The starting design was a 125-residue nanobody set against a helical face of its target, a DUF5082 domain-containing protein from Peribacillus deserti.

Target sequence: MMTNEKILELYNEFNDLKELETAQSSYISELRAEQAHIKSVMELSYSWRSGKGYEAFSEELEQYFQDFSTKIDSLQSLVGDIQNAIKDLETRIQRAMQELMNNVST

Starting design: QVQLQESGGGLVQPGGSLRLSCAASGLTGNDNFMGWFRQAPGKEREFVAMIRSASGSTDYADSVKGRFTISRDNGKNTVYLQMDSLKPEDTAVYYCAAVDVTVGRRTVVVGTPSWGQGTQVTVSS

A model of the two together, with the target as the first chain:
Amino acid sequence: MMTNEKILELYNEFNDLKELETAQSSYISELRAEQAHIKSVMELSYSWRSGKGYEAFSEELEQYFQDFSTKIDSLQSLVGDIQNAIKDLETRIQRAMQELMNNVST
Amino acid sequence: QVQLQESGGGLVQPGGSLRLSCAASGLTGNDNFMGWFRQAPGKEREFVAMIRSASGSTDYADSVKGRFTISRDNGKNTVYLQMDSLKPEDTAVYYCAAVDVTVGRRTVVVGTPSWGQGTQVTVSS
């Protein structure tokens, strides 16, 4: 990359993605703590016996746990995509600097 | 003013090894890129290897991958090029180069590339 404008864009995108990665990873950590709490309540509900009300409650709680877990998996996949984009931007910055050095004579 | 001093060049037989060093002074930014280029007689200068200070990321020319390793001294602005399995076609003057970078809040200042004087590497039987 031969201009400060293009290099600045790469650095800004890199820094923005690093901030997003940190924020999303922190959010996922909070969600995993809630997931563990839901799992504890769900496991406690298995010790309740008889009565159709308890069975329906356990089934709803199990569905909620599954939906919550699916959301966490989707967010984790998104963090992976962010990490790949960060690696790509690092490579682009490196190549821009290499090009700058190669063209020093002009 | 960034100043670069290379050392470690010399004469070696094919298959031998050399380690080049580049000491930098005057780097004031919070990031920098340092690397090696080489120029054989009658040829254009070509990229060899580069390392970034902020991340430690490296890049290599295809012709040297697997044979050359670039590294830097932690906490110092000294960069090394370990050259193994040397071939006659590696014969060249090796130049150290650096770009100083200051990264701020939504700003970047990229310095003009600086170059060393070069060190001769000769691979010959």

All structures and effects on binding described here were computed, not measured in a laboratory. Residues are numbered sequentially along each chain, without an antibody numbering scheme.

The binder's CDR3 lay across target I7, L8 and Y11 and joined framework residues around target M101. From CDR1, binder F33 rested on target I93, Q94 and M97, while R52 of CDR2 formed a salt bridge with target E90.

The first variant combined S57R and D59Y in CDR2. The backbone of S57 had hydrogen-bonded to target Q94, and D59 had only grazed target Q94 and Q98. Scoring the pair suggested better predicted binding, and it became the current lead. R57 made a salt bridge with target E90 and hydrogen bonds to target T91 and the K87 backbone, while Y59 lay against target Q94. Either the charge pairing or the added aromatic surface could have helped.

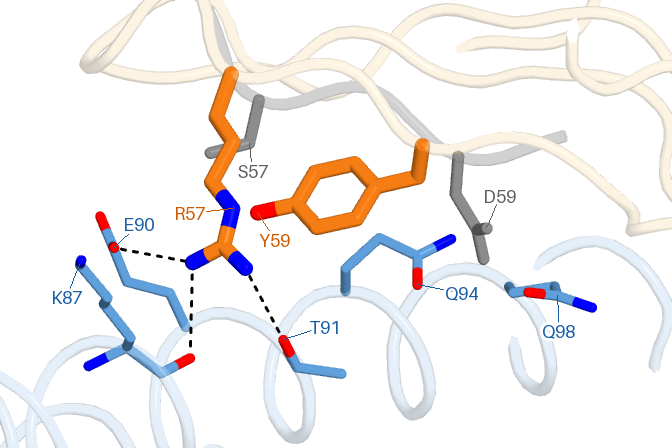
S57R and D59Y beside target K87, E90, T91, Q94 and Q98, with old side chains in gray, new ones in orange and target residues in blue. In every panel, a dashed line is a polar contact in that particular model; the text counts only contacts that most of the models share.

F33M and A98G replaced the ring resting on target I93, Q94 and M97 and a CDR3 alanine that skimmed target M101. Predicted binding after these changes was greatly reduced. The variant could not be placed reliably on the target, so no contacts explain the result. Losing a rigid ring or loosening the backbone with glycine might each have contributed.

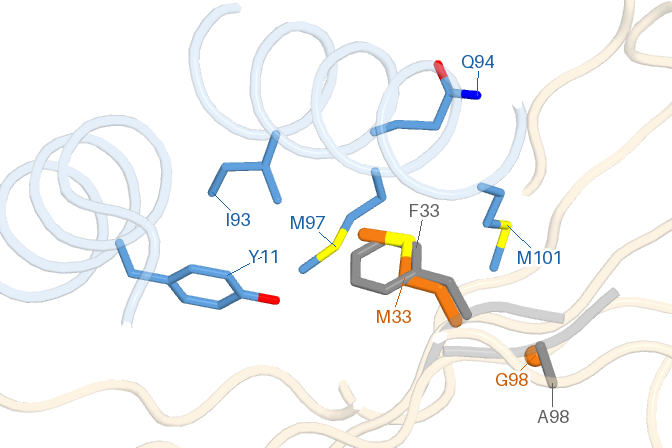
F33M and A98G with target Y11, I93, Q94, M97 and M101.

Y59R and T112S changed the tyrosine lying on target Q94 and a CDR3 threonine with no lasting target contact. Against the current lead, this variant's predicted binding was judged far worse. R59 hydrogen-bonded to target Q98 but also pressed against target R95. Repulsion between the two positive charges was a plausible cause, although T112S was not tested separately.

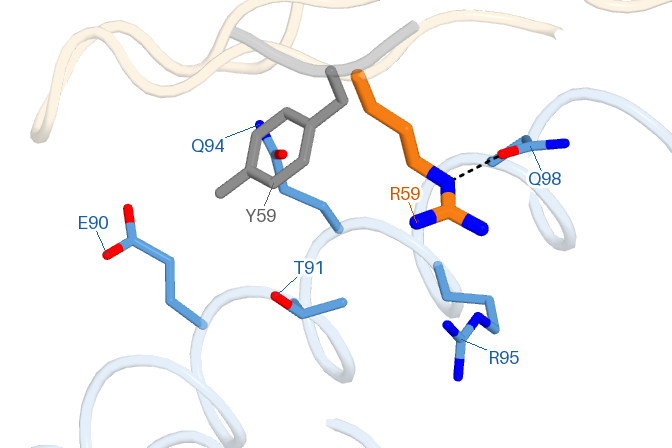
Y59R near target Q94, R95 and Q98.

V103L and T107S both fell in CDR3, where V103 leaned on target Y11 and T107 brushed target L8 and N12. The modelled interaction lost strength against the current lead. L103 still met target Y11, but binder D31 and V101 lost their contacts with it, and binder R52 lost its salt bridge. The longer leucine may have disturbed the fit around the tyrosine.

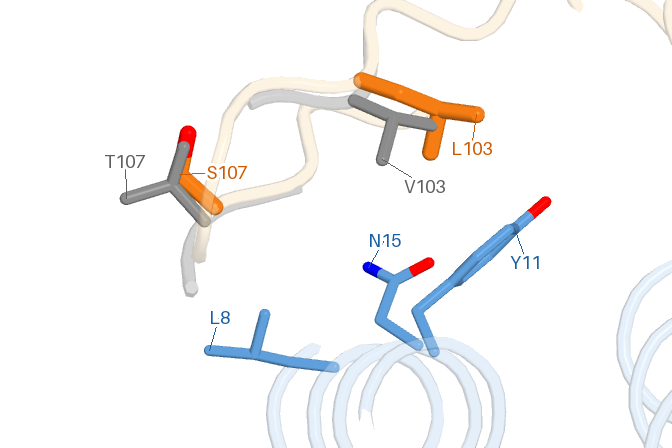
V103L and T107S near target L8, Y11 and N15.

F33G and T112R removed the ring from target I93, Q94 and M97 and placed a charge at a position lacking steady contact. Were the binder to take on both, the expected result would be a large loss of binding. G33 scarcely reached target M97 and M101, and R112 found no stable partner. Binder M50 and V99 gained contact with target M97, but apparently could not stand in for the ring.

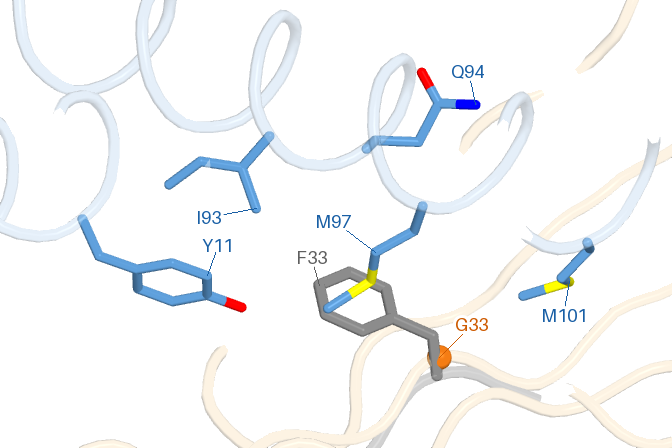
F33G with target I93, Q94, M97 and M101.

R57K and V101W altered the arginine engaging target K87, E90 and T91 and a CDR3 valine touching target Y11. By prediction, this variant probably bound less strongly. K57 kept only the salt bridge to target E90, consistent with lysine having fewer hydrogen-bond donors. W101 reached target I7, I93 and M97, while binder F33 lost target I93 and binder D31 lost its bond to target Y11. Crowding by the tryptophan may therefore have added to the cost.

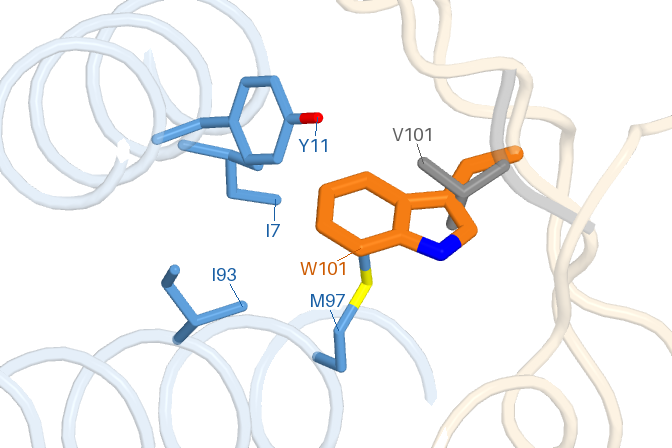
V101W among target I7, Y11, I93 and M97.

V108I lengthened a CDR3 side chain lying on target I7, L8 and Y11. Scoring it suggested essentially unchanged predicted binding, and it was not adopted. I108 kept target L8 and Y11 but lost I7. Elsewhere, binder V110 gained target N4 while binder R52 and V101 lost contacts, so the shifts seemed to balance.

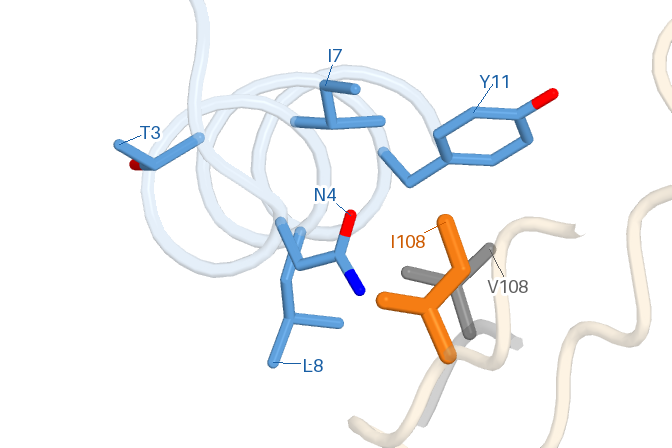
V108I beside target N4, I7, L8 and Y11.

R57N and T107V replaced the arginine spanning target K87, E90 and T91 and the threonine grazing target L8 and N12. Computed binding after these changes was reduced. N57 offered a neutral hydrogen bond to target E90, and V107 hardly touched target N12. Binder R52 also lost its salt bridge, so weaker charge pairing at target E90 was a likely reason.

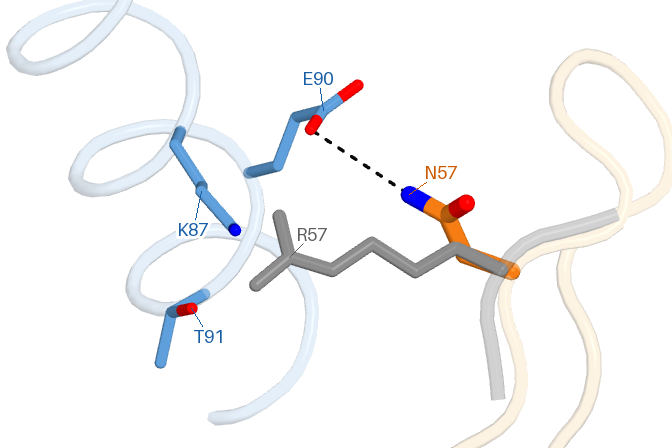
R57N facing target K87, E90 and T91.

V109I changed a CDR3 residue that had no persistent contact with the target. Compared with the current lead, its predicted binding was judged about equivalent, and valine stayed. I109 also made no steady contact, so its extra carbon presumably had nothing to act on.

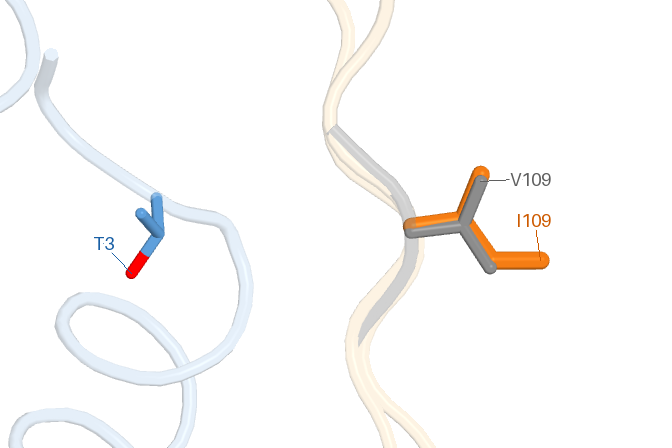
V109I shown with target T3.

Y59F removed the hydroxyl from the ring lying on target Q94. The modelled interaction gained strength, and this variant, carrying R57 and F59, became the current lead. F59 rested on target E90 as well as Q94. Binder R52 also settled against target E90, binder S55 regained a hydrogen bond to it, and binder V99 reached target M97. Without the hydroxyl, CDR2 could apparently sit more snugly on the helix.

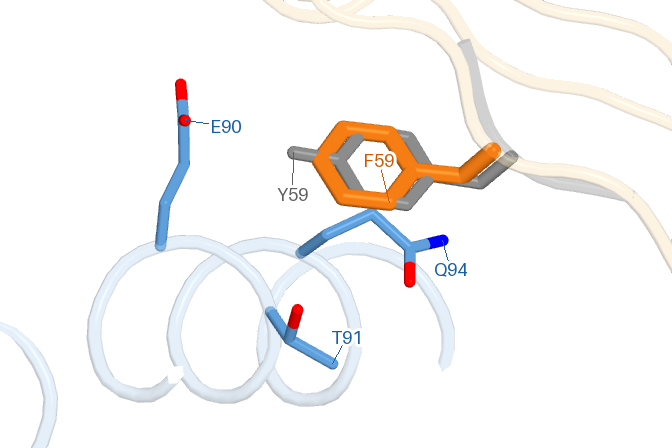
Y59F beside target E90, T91 and Q94.

S55T and V108I each added a carbon, one to the serine bonded to target E90 and one to the valine on target I7, L8 and Y11. Were the binder to take on both, the predicted result would be an improvement in binding, and both passed into the current lead. T55 kept the hydrogen bond and nestled against target F14 and E90, while I108 extended to target N4. The backbone of binder R105 bonded to target N12, though binder R106 lost its salt bridge to target D16. Since V108I alone had been neutral in an earlier lead, the gain plausibly came from threonine's methyl group or from the combination.

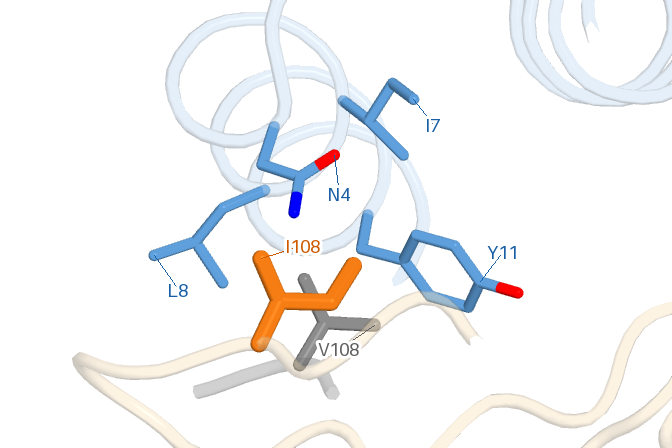
V108I with target N4, I7, L8 and Y11.

V101I and G104P changed the valine against target Y11 and M97 and a CDR3 glycine in slight contact with target L8 and N12. The prediction was that this variant probably bound far less strongly. No dependable arrangement of the complex emerged, leaving the cause uncertain. Proline forbids many backbone shapes open to glycine and may have distorted the loop, or isoleucine may have crowded its site.

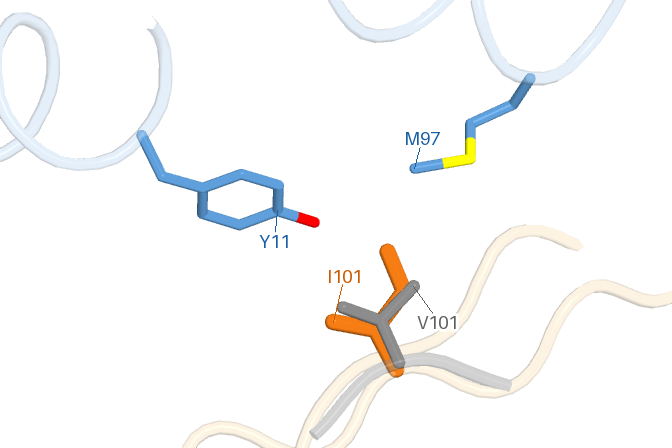
V101I laid onto the earlier design's pose, with target Y11 and M97.

F33Y and V101H added polarity to the ring on target I93, Q94 and M97 and to the position touching target Y11 and M97. Scoring them suggested much poorer predicted binding. Y33 kept the same partners, H101 retained only target M97, and binder T55 lost target F14. Burying polar groups in this largely nonpolar patch may have been costly, though neither change was isolated.

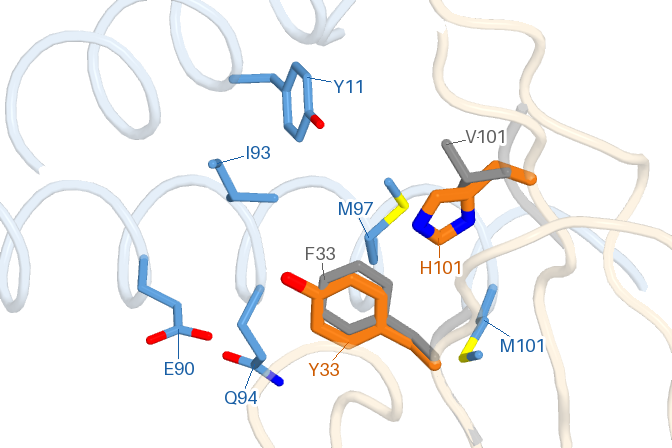
F33Y and V101H near target Y11, I93, Q94 and M97.

T55W and F59M replaced the threonine on target F14 and E90 and the ring on target E90 and Q94. Predicted binding after the pair was reduced. W55 touched target F14 and K18, and M59 touched target Q94 and R95. Neither now reached target E90, which suggested that the new surface did not repay a looser hold on the glutamate.

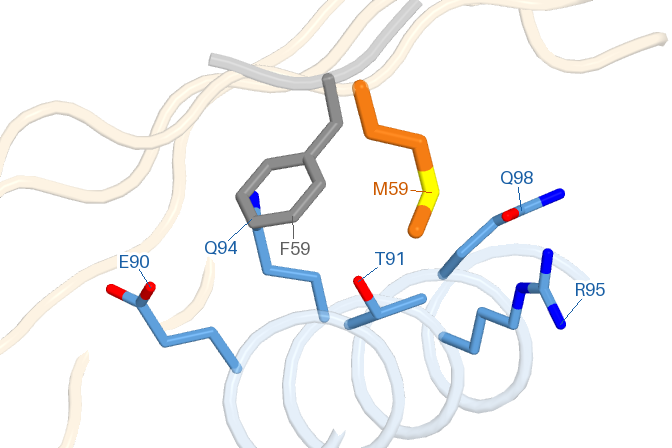
F59M beside target E90, Q94 and R95.

F59S and V103A shrank the ring on target E90 and Q94 and the valine on target Y11. Set against the current lead, the variant's computed binding was judged worse. S59 hydrogen-bonded to target Q94 and A103 still met target Y11, but binder R52 lost its packing and salt bridge with target E90. A small polar residue probably could not support CDR2 as the ring had, and the smaller alanine may also have mattered.

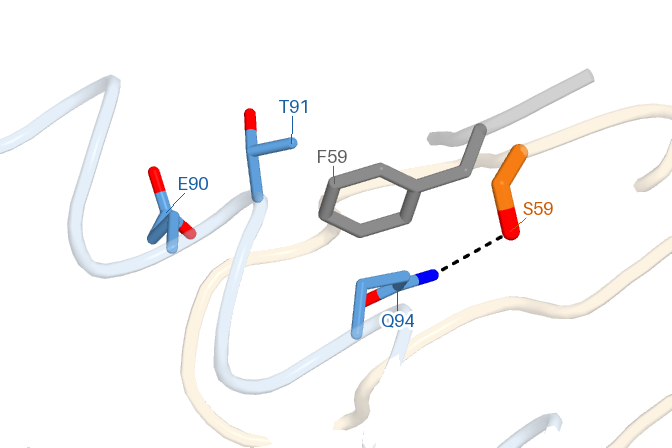
F59S with target E90, T91 and Q94.

D31M and P113K changed the CDR1 aspartate hydrogen-bonded to target Y11 and the CDR3 proline resting on target L100 and M101. The modelled interaction lost much of its strength against the current lead, and the binder's position could not be predicted with confidence. Possible causes were the loss of aspartate's hydrogen bond and the arrival of a charge beside nonpolar target residues.

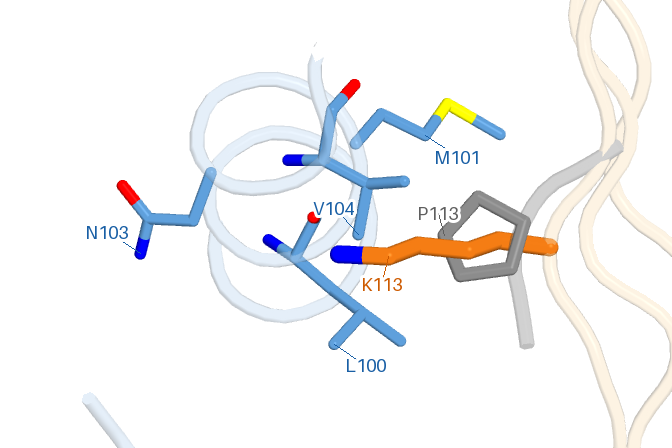
P113K laid onto the earlier design's pose, with target L100, M101, N103 and V104.

F59D and I108V replaced the ring on target E90 and Q94 and the isoleucine spanning target N4, I7, L8 and Y11. Were the binder to adopt them, a large loss of binding would be expected. D59 hydrogen-bonded to target Q94 but no longer touched E90, and V108 lost target N4. Valine at 108 had been tolerated earlier, so the likelier cause was exchanging a ring for a negative charge near the target glutamate.

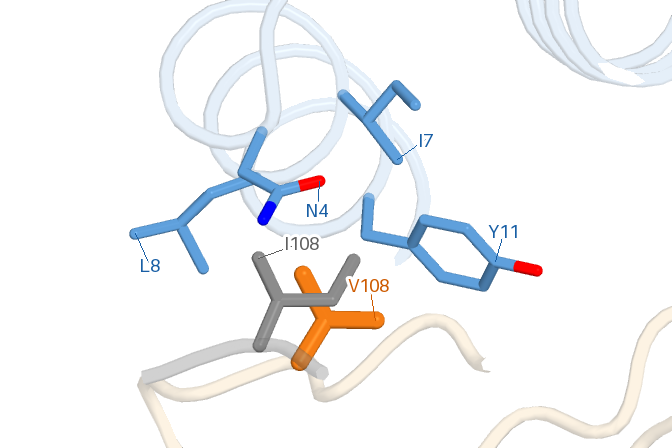
I108V beside target N4, I7, L8 and Y11.

R57Q substituted a neutral amide for the arginine that paired with target E90 and bonded to target T91 and the K87 backbone. As modelled, this variant probably bound far less strongly. It had no reliable placement from which to read contacts, but the lone change tied the loss to position 57. Arginine's charge and hydrogen bonds likely helped anchor CDR2.

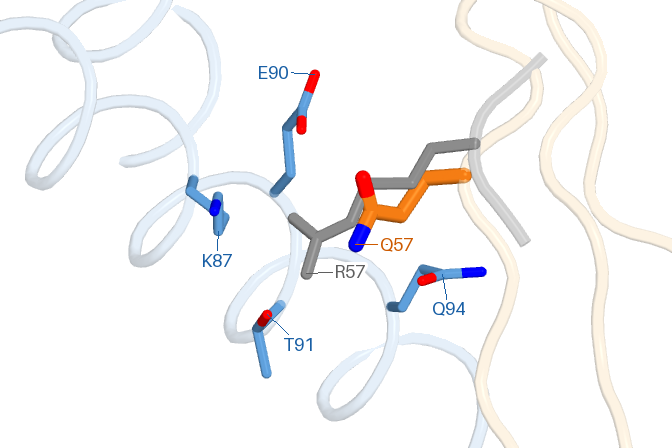
R57Q with target K87, E90, T91 and Q94.

The best design overall carried S55T, S57R, D59F and V108I relative to the start. It was predicted to bind far better than the starting design, and its interface was modelled with confidence.

Final design: QVQLQESGGGLVQPGGSLRLSCAASGLTGNDNFMGWFRQAPGKEREFVAMIRSATGRTFYADSVKGRFTISRDNGKNTVYLQMDSLKPEDTAVYYCAAVDVTVGRRTIVVGTPSWGQGTQVTVSS

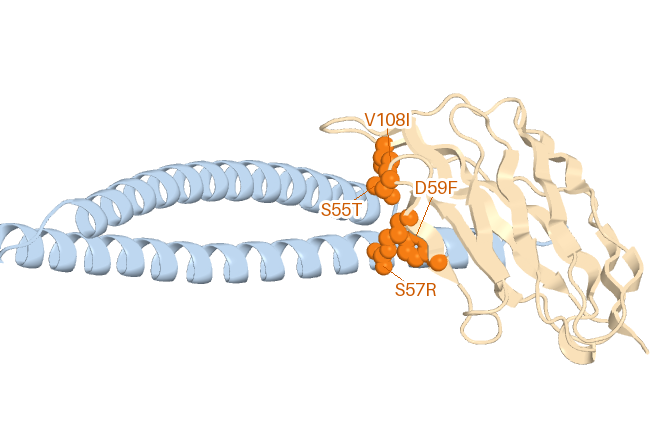
The final complex, with the target in pale blue, the binder in pale orange and side chains that differ from the start as orange spheres.

Against this target, the predictions favored a CDR2 that surrounded target E90. That meant arginines at binder positions 52 and 57, a small hydrogen-bonding residue at 55, with threonine also reaching target F14, and phenylalanine at 59. Every variant that replaced R57 fared worse, as did those that brought a charge, serine or methionine to 59, although most carried a second change.

Along the nonpolar stretch, the predictions favored keeping binder F33 on target I93 and M97, and binder F37, M50, V99, P113 and W115 around target M101. Target Y11 was best served by binder D31 as a hydrogen-bond partner, compact valines at 101 and 103, and isoleucine or valine at 108. The paired changes argued, less conclusively, against removing the ring at binder 33 or making it polar, resizing 101 or 103, placing a charge at 113, and altering the CDR3 backbone with glycine at 98 or proline at 104.